The target is N-alpha-acetyltransferase 80 from Endopterygota: MEFENLSVLLLHYYPEYLKQCCDLINEEWPRSETARMMSLQASCDALPTSFIIVDDKKLVIGHCKLTPIPSIPESCFVETVVIKKNLRGKRLGSYLMRYIEDYCKNVLHLKMIHLSTKGQEDFYAKLGYTVCKPVSIYGTYVPNNFIPESHSHKTDNSVPQENTPSTGAPPPPPPPMPKTGLNSNINSNIKSNKTFMYKDLIW

The starting design is a 75-residue, three-helix minibinder: MYISEPEYLVEKIRAIRAKARKLLNGENLKIFEKIYEIIELEYGFGPIKDDEELEQLRQAAEDLQKLYEELLRSQ

A model of the two together, with the target as the first chain:
């Protein structure tokens, strides 16, 4: 694939592209301009880092962001992968992903890269990503296991290794919930089923 | 130290769980933990990508707080 007229840039070195980048992302995933701009302005060399694809007309046509994973310092999380809608299906996503994988390996010296997707699993599988247990960009998660001494499991920033529902025997049916109205909203409104994937960068 | 609103809300639901593990008795804690697990699996790993998902997370945090308070009051 030939992308000779394209540049991949680190957003924080090219603040003139900040507004275009905000508009590109908000076209796909709407957020307030203020919130989106604050997120993009946090880009830096040490993560989080936003990357943009700029064409020969100085138009932003792609974006992705690398975010730290607090529990896995040898990895980072790829989020907010966007290609301009009329340019999709031209392997620009693969081009961007290959660029940031090289950056993670050779500039950041990371051993792994993680992401999540809903519906693009085959795309990332073709790029060498493998399904994995969930990882959190918001810190540690303590799995539900009903420990009798509740204080003994209040661990400071421990990394839970089990982020998926329990395997083995089928879970029991849920008990009837109290008449609070909360259970119908929460249970019936769980719609997202993200797939977490990762790729080793060190051979 | 700046944190984003999604990160703040996830920390809030985890703080509510910490209180629940200290103060709710066995059956009430089981009810709470089932709801908490659903919320954590949906939102606690991130990223929160748009305003629709952020509003869902805000509502989930409010609902979890209300559940905790109702269960605590009932014991």
């Amino acid at each position: 694939m030939e992308f000779e007229n394209l540049s991949v840039l680190l957003l924080h070195y090219y603040p003139e592209y900040l507004k275009q980048c905000c508009d590109l992302i908000n076209e796909e995933w709407p957020r307030s301009e203020t919130a989106r701009m604050m997120s993009l302005q946090a880009s830096c060399d040490a993560l989080p880092t936003s990357f943009i694809i700029v064409d020969d007309k100085k138009l932003v046509i792609g974006h992705c962001k690398l975010t730290p994973i607090p529990s896995i310092p040898e990895s980072c999380f790829v989020e907010t992968v966007v290609i301009k809608k009329n340019l999709r299906g031209k392997r620009l996503g693969s081009y961007l992903m290959r660029y940031i994988e090289d950056y993670c390996k050779n500039v950041l010296h990371l051993k792994m890269i993680h992401l999540s997707t809903k519906g693009q699993e085959d795309f990332y599988a073709k790029l060498g990503y493998t399904v994995c247990k969930p990882v959190s960009i918001y810190g540690t998660y303590v799995p539900n296991n009903f420990i009798p001494e509740s204080h003994s499991h209040k661990t400071d920033n421990s990394v839970p290794q089990e982020n998926t529902p329990s395997t083995g025997a089928p879970p029991p049916p849920p008990p009837p919930m109290p008449k609070t109205g909360l259970n119908s909203n929460i249970n019936s409104n769980i719609k997202s089923n993200k797939t977490f994937m990762y790729k080793d960068l060190i051979w | 130290m700046y944190i984003s609103e999604p990160e703040y809300l996830v920390e809030k639901i985890r703080a509510i769980r910490a209180k629940a593990r200290k103060l709710l008795n066995g059956e009430n804690l089981k009810i709470f933990e089932k709801i908490y697990e659903i919320i954590e699996l949906e939102y606690g790993f991130g990223p929160i990508k748009d305003d629709e998902e952020l509003e869902q997370l805000r509502q989930a945090a409010e609902d979890l707080q209300k559940l905790y308070e109702e269960l605590l009051r009932s014991q």

The site centres on the target's Pro134 to Tyr141 segment and the strand residues Phe77 and Phe196. Trp29, Pro30 and Arg31 offer a further patch, as do Leu182, Ile186 and Ile190. The binder's loop between helices 2 and 3 runs through the centre, while helix 1 rests on target Tyr138.

All structures and binding outcomes here are computer predictions, not measurements. Each round mutates the parent sequence, the best design so far, and is judged against it.

## Round 1: P6Y + I38V

Binder Pro6, in helix 1, packs on target Tyr138, and Ile38, in helix 2, on target Ile186 and Ile190. The variant is a far poorer predicted binder and is discarded. It cannot be placed reliably on the target. Tyrosine may crowd the first contact, or the shorter valine may loosen the second.

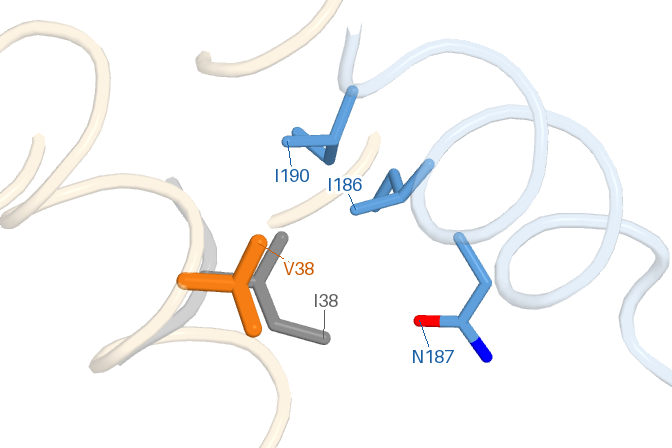
I38V, overlaid on the parent's pose near target Ile186, Asn187 and Ile190, with the old side chain gray, the new one orange and target residues blue. Here and below, any dashes link polar atoms that lie close in one sampled model; only those that persist from model to model count as bonds in the text.

## Round 2: F45L + G46A

In the binder's loop, Phe45 lies against target Pro134, Val135, Ser136, Tyr141 and Phe196 and forms a backbone hydrogen bond with Ile137. Gly46 only grazes the target. Together the mutations give a better predicted binder, which becomes the parent sequence.

Leu45 keeps all those partners, and Ala46 packs on target Phe196. The added methyl group may fill a small nonpolar gap, outweighing two backbone hydrogen bonds lost from binder Pro47 and Ile48 as the pose shifts.

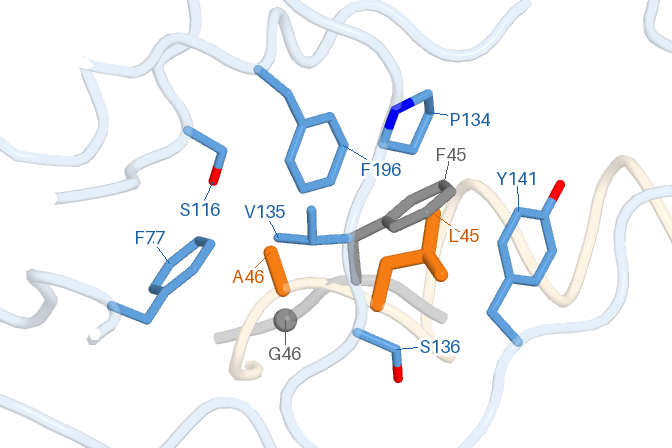
F45L + G46A among target Phe77, Pro134, Tyr141 and Phe196.

## Round 3: Y43F + K49E

Binder Tyr43 brushes target Tyr138, while Lys49 packs on target Trp29 and hydrogen-bonds through its backbone to Arg36. Predicted binding is about the same, so the parent stays. Both replacements repeat the old contacts, suggesting that neither the hydroxyl nor the positive charge is essential.

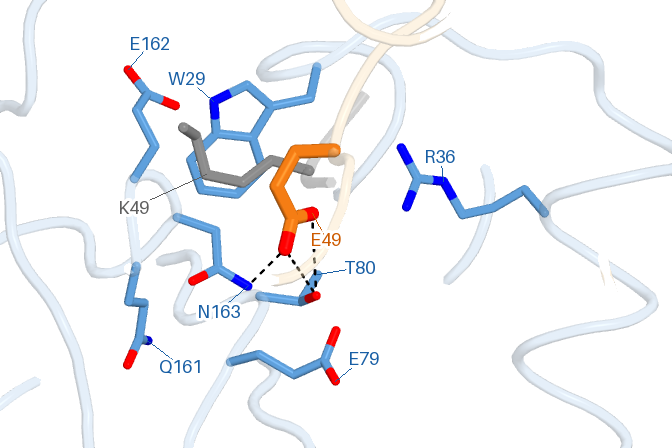
K49E near target Trp29, Arg36, Glu79 and Thr80.

## Round 4: L45Y + E70R

Binder Leu45 occupies the patch around target Pro134 and Phe196, and Glu70, in helix 3, touches target Thr180. The result is an equivalent predicted binder and is not kept. Tyr45 loses target Tyr141 but preserves the other contacts, while Arg70 finds no steady partner. The patch seems to accept either a ring or a branched chain.

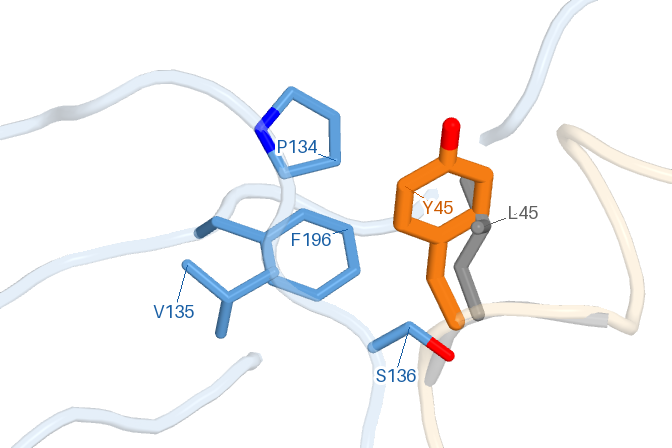
L45Y by target Pro134, Val135, Ser136 and Phe196, with the old binder overlaid on the new pose.

## Round 5: E7A + I38K

Binder Glu7 packs on target Tyr138, and Ile38 on target Ile190. This variant is a better predicted binder, and both mutations are carried forward.

Ala7 still meets Tyr138. Lys38 keeps Ile190 and adds packing and a hydrogen bond with target Asn187, a plausible fit for a greasy stem with a polar tip. As the pose shifts, some contacts lapse, but binder Glu42 gains a salt bridge to target Lys118 and Ala46 reaches target Phe77. Neither mutation can be credited alone.

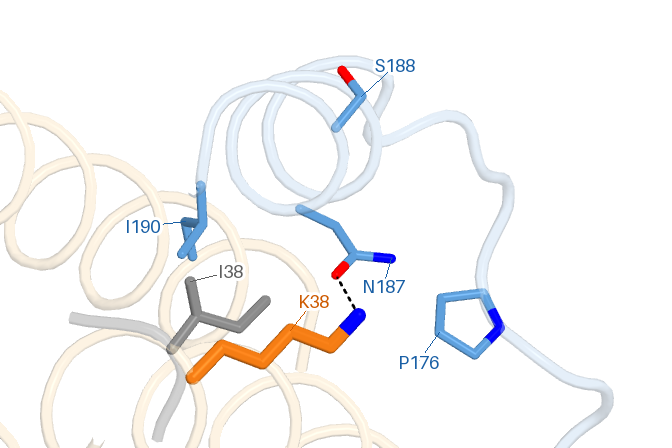
I38K beside target Asn187 and Ile190.

## Round 6: V10Y + R14Q

In helix 1, binder Val10 packs on target Tyr138, and Arg14 hydrogen-bonds to that residue's backbone and to Ser136. A far poorer predicted binder results, and the parent stands. Tyr10 still touches Tyr138, but Gln14 has no lasting contact, and the binder's Glu42 salt bridge disappears. Glutamine is probably too short to replace arginine, though the bulkier Tyr10 may contribute.

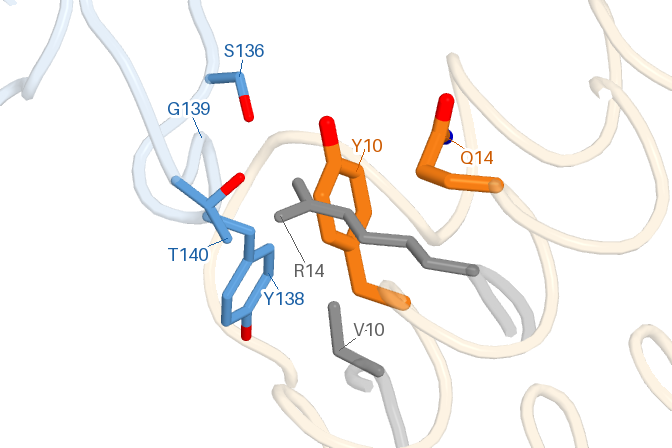
V10Y + R14Q near target Ser136, Tyr138, Gly139 and Thr140.

## Round 7: A7W + V10W

Binder Ala7 and Val10, one helical turn apart, both rest on target Tyr138. With tryptophan at each, the design is a much poorer predicted binder and is dropped. No dependable pose emerges, perhaps because two large rings cannot fit where small side chains let the helix approach closely.

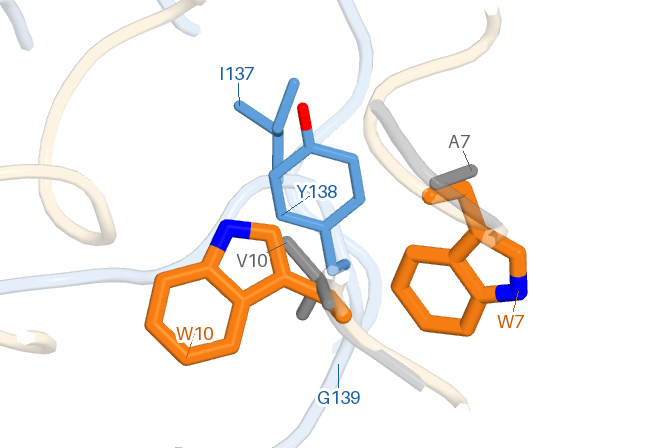
A7W + V10W, overlaid on the parent's pose near target Ile137, Tyr138 and Gly139.

## Round 8: D50E + L54E

Binder Asp50 packs on target Trp29 and Pro30, and Leu54 lightly touches target Arg31. The pair makes a far poorer predicted binder and is rejected. The model settles on no pose, leaving the cause open. Lengthening Asp50 may spoil a close fit, or a charge replacing Leu54 may unsettle helix 3.

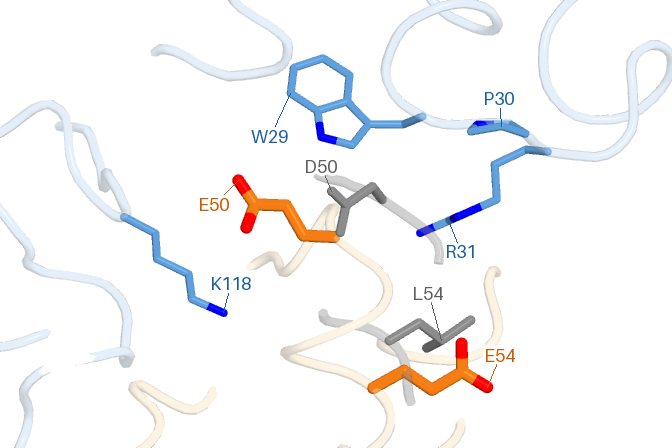
D50E + L54E near target Trp29, Pro30, Arg31 and Lys118.

## Round 9: P6W + A46F

Binder Pro6 now only skims target Arg31 and Tyr138, whereas Ala46 sits against target Phe77 and Phe196. The variant proves a far poorer predicted binder, without a credible pose, and is set aside. A space that suits a methyl group may exclude a phenyl ring, although Trp6 could also be responsible.

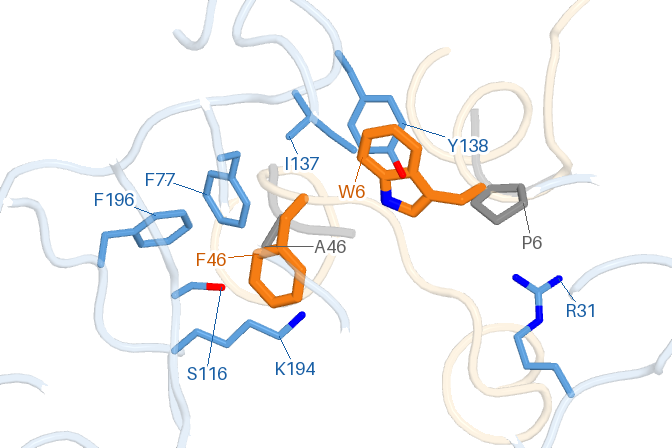
P6W + A46F, overlaid on the parent's pose near target Arg31, Phe77, Tyr138 and Phe196.

## Round 10: K49Y + E70Y

Binder Lys49 contacts target Trp29 and Arg36, and Glu70 touches target Thr180. This is neither a better nor a poorer predicted binder, and the parent remains.

Tyr49 adds packing and a hydrogen bond at target Thr80. Tyr70 lies along target Pro175, Pro176 and Met177, bonding to the last one's backbone. Losses elsewhere, including binder Ala46 against target Phe77, may cancel these gains.

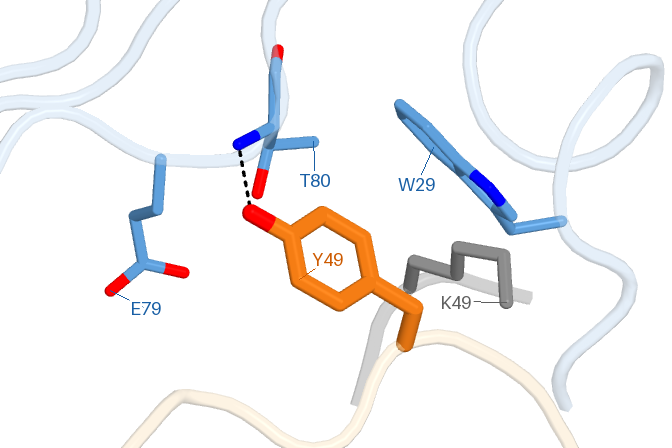
K49Y beside target Trp29, Glu79 and Thr80.

## Round 11: A46G + K49P

Binder Ala46 packs on target Phe77 and Phe196, and Lys49 meets target Trp29 and Arg36. The mutations yield a much poorer predicted binder and are not retained. Pro49 preserves the old contacts, but Gly46 hardly reaches the target. The missing methyl group is a likely cause, though proline may also strain the loop.

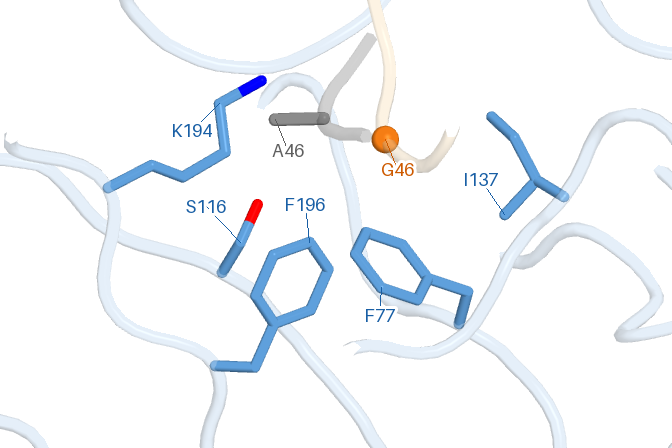
A46G near target Phe77, Ile137, Lys194 and Phe196.

## Round 12: A46Q + E53F

Binder Ala46 faces the same two target phenylalanines, while Glu53 forms a salt bridge with target Lys194. The outcome is a far poorer predicted binder, also discarded. Its placement is uncertain. Glutamine brings a long polar group to a snug aromatic site, and phenylalanine cannot pair with lysine's charge as glutamate does, so either could explain the loss.

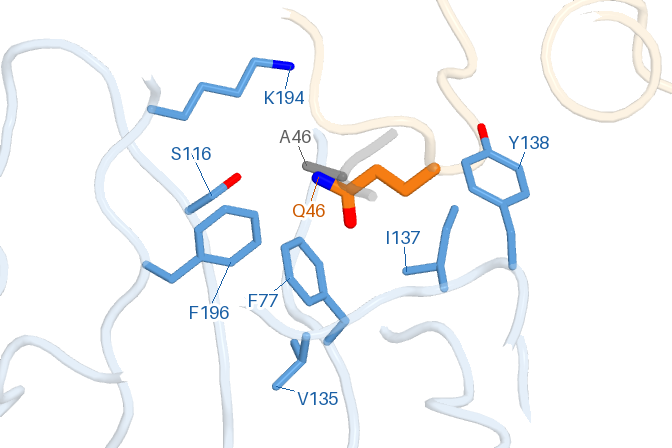
A46Q, overlaid on the parent's pose near target Phe77, Ile137 and Phe196.

## Round 13: E40L + E70K

Binder Glu40, in helix 2, packs on target Tyr141, and Glu70 on target Thr180. The variant is a comparable predicted binder and does not replace the parent. Leu40 has no steady partner, and Lys70 moves onto target Leu182. Polar contacts from binder Arg14, Lys38 and Glu42 also lapse, so the contacts do not explain the even result.

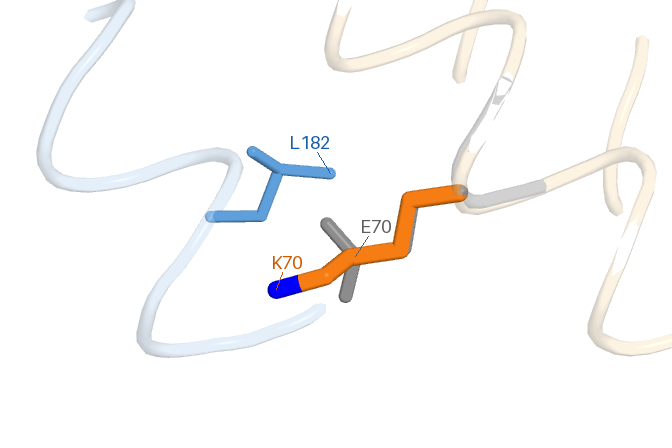
E70K beside target Leu182, with the old binder overlaid on the new pose.

## Round 14: E40R + D51G

Binder Glu40 touches target Tyr141. Asp51, at the start of helix 3, makes a backbone hydrogen bond with target Pro30 and both packs and forms a salt bridge with Arg31. This design is a far poorer predicted binder, with no trustworthy pose, and the parent holds. Glycine removes the charge pair and may fray the helix. Since position 40 tolerated leucine, D51G is the likelier cause, but Arg40 is not excluded.

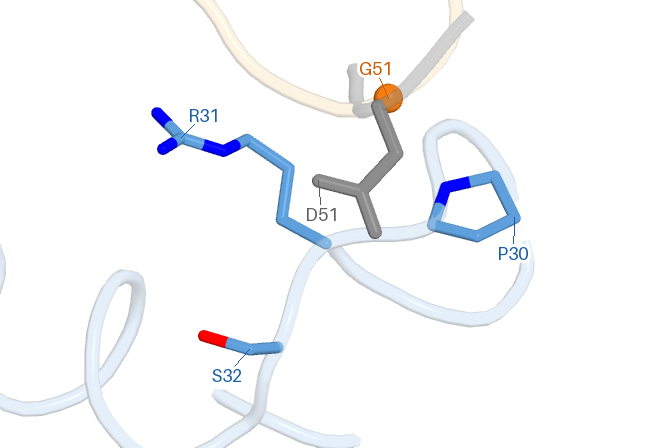
D51G, overlaid on the parent's pose near target Pro30, Arg31 and Ser32.

## Round 15: L45F + L71F

Binder Leu45 packs on target Pro134, Ser136, Tyr141 and Phe196, while Leu71 has no steady target contact. Predicted binding is essentially unchanged, and the variant is not adopted. Phe45 trades target Tyr141 for Val135, and Phe71 remains unengaged. This hints that round 2's gain owed more to Ala46 than to Leu45.

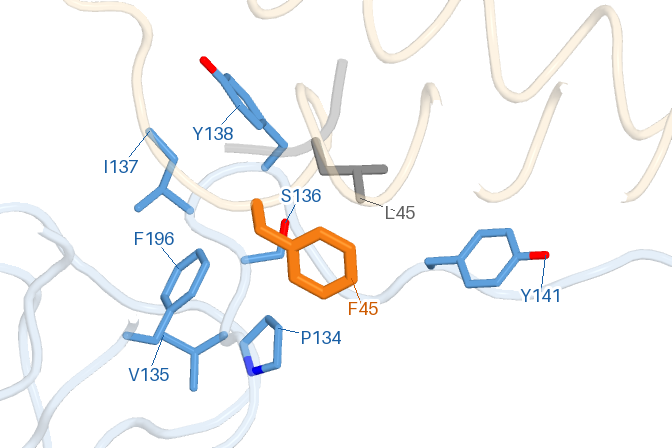
L45F among target Pro134, Val135, Tyr141 and Phe196.

## Round 16: V10R + E33D

Binder Val10 packs on target Tyr138, and Glu33 grazes target Asn144. The variant is a poorer predicted binder and is passed over. Arg10 adds a hydrogen bond to Tyr138, and Asp33 has no steady partner. However, binder Ala7 loses Tyr138, Arg14 loses target Ser136 and Leu45 loses target Tyr141. The long arginine may displace its neighbours.

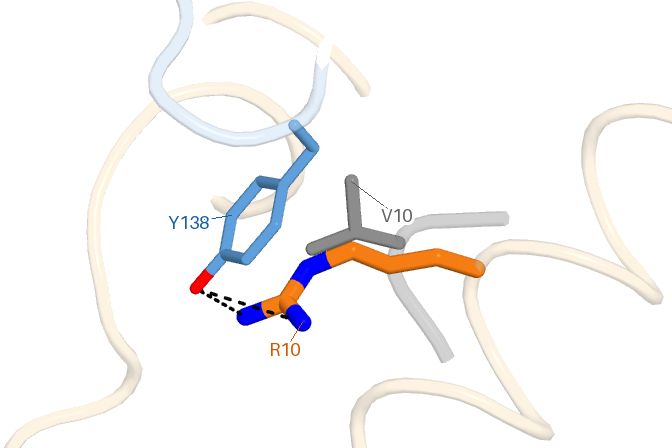
V10R against target Tyr138.

## What the target asks of a binder

The best design, from round 5, carries E7A + I38K + F45L + G46A and is a far better predicted binder than the start: MYISEPAYLVEKIRAIRAKARKLLNGENLKIFEKIYEKIELEYGLAPIKDDEELEQLRQAAEDLQKLYEELLRSQ

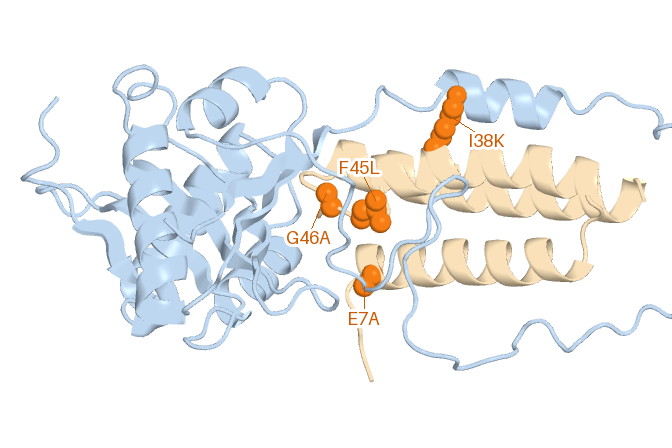
The final complex, with the target pale blue, the binder pale orange and side chains that differ from the start as orange spheres.

The predictions favor a closely fitted central loop. Binder position 45 takes leucine or an aromatic residue against target Pro134 and Phe196, its backbone bonded to Ile137. Position 46 appears to need alanine against target Phe77 and Phe196, as every later variant with a smaller or larger residue there fares far worse.

Around this core, they favor small side chains at binder positions 7 and 10 against target Tyr138, Arg14 reaching the same target loop, and Lys38 spanning target Asn187 and Ile190. Binder Glu42, Asp51 and Glu53 complement target Lys118, Arg31 and Lys194, respectively. Positions 49 and 70 accept varied side chains without a net gain.

Because mutations came in pairs, these preferences are inferences. The predictions argue against bulk on helix 1 near target Tyr138, resizing binder Ala46, and disturbing the acidic stretch from binder Asp50 to Glu53.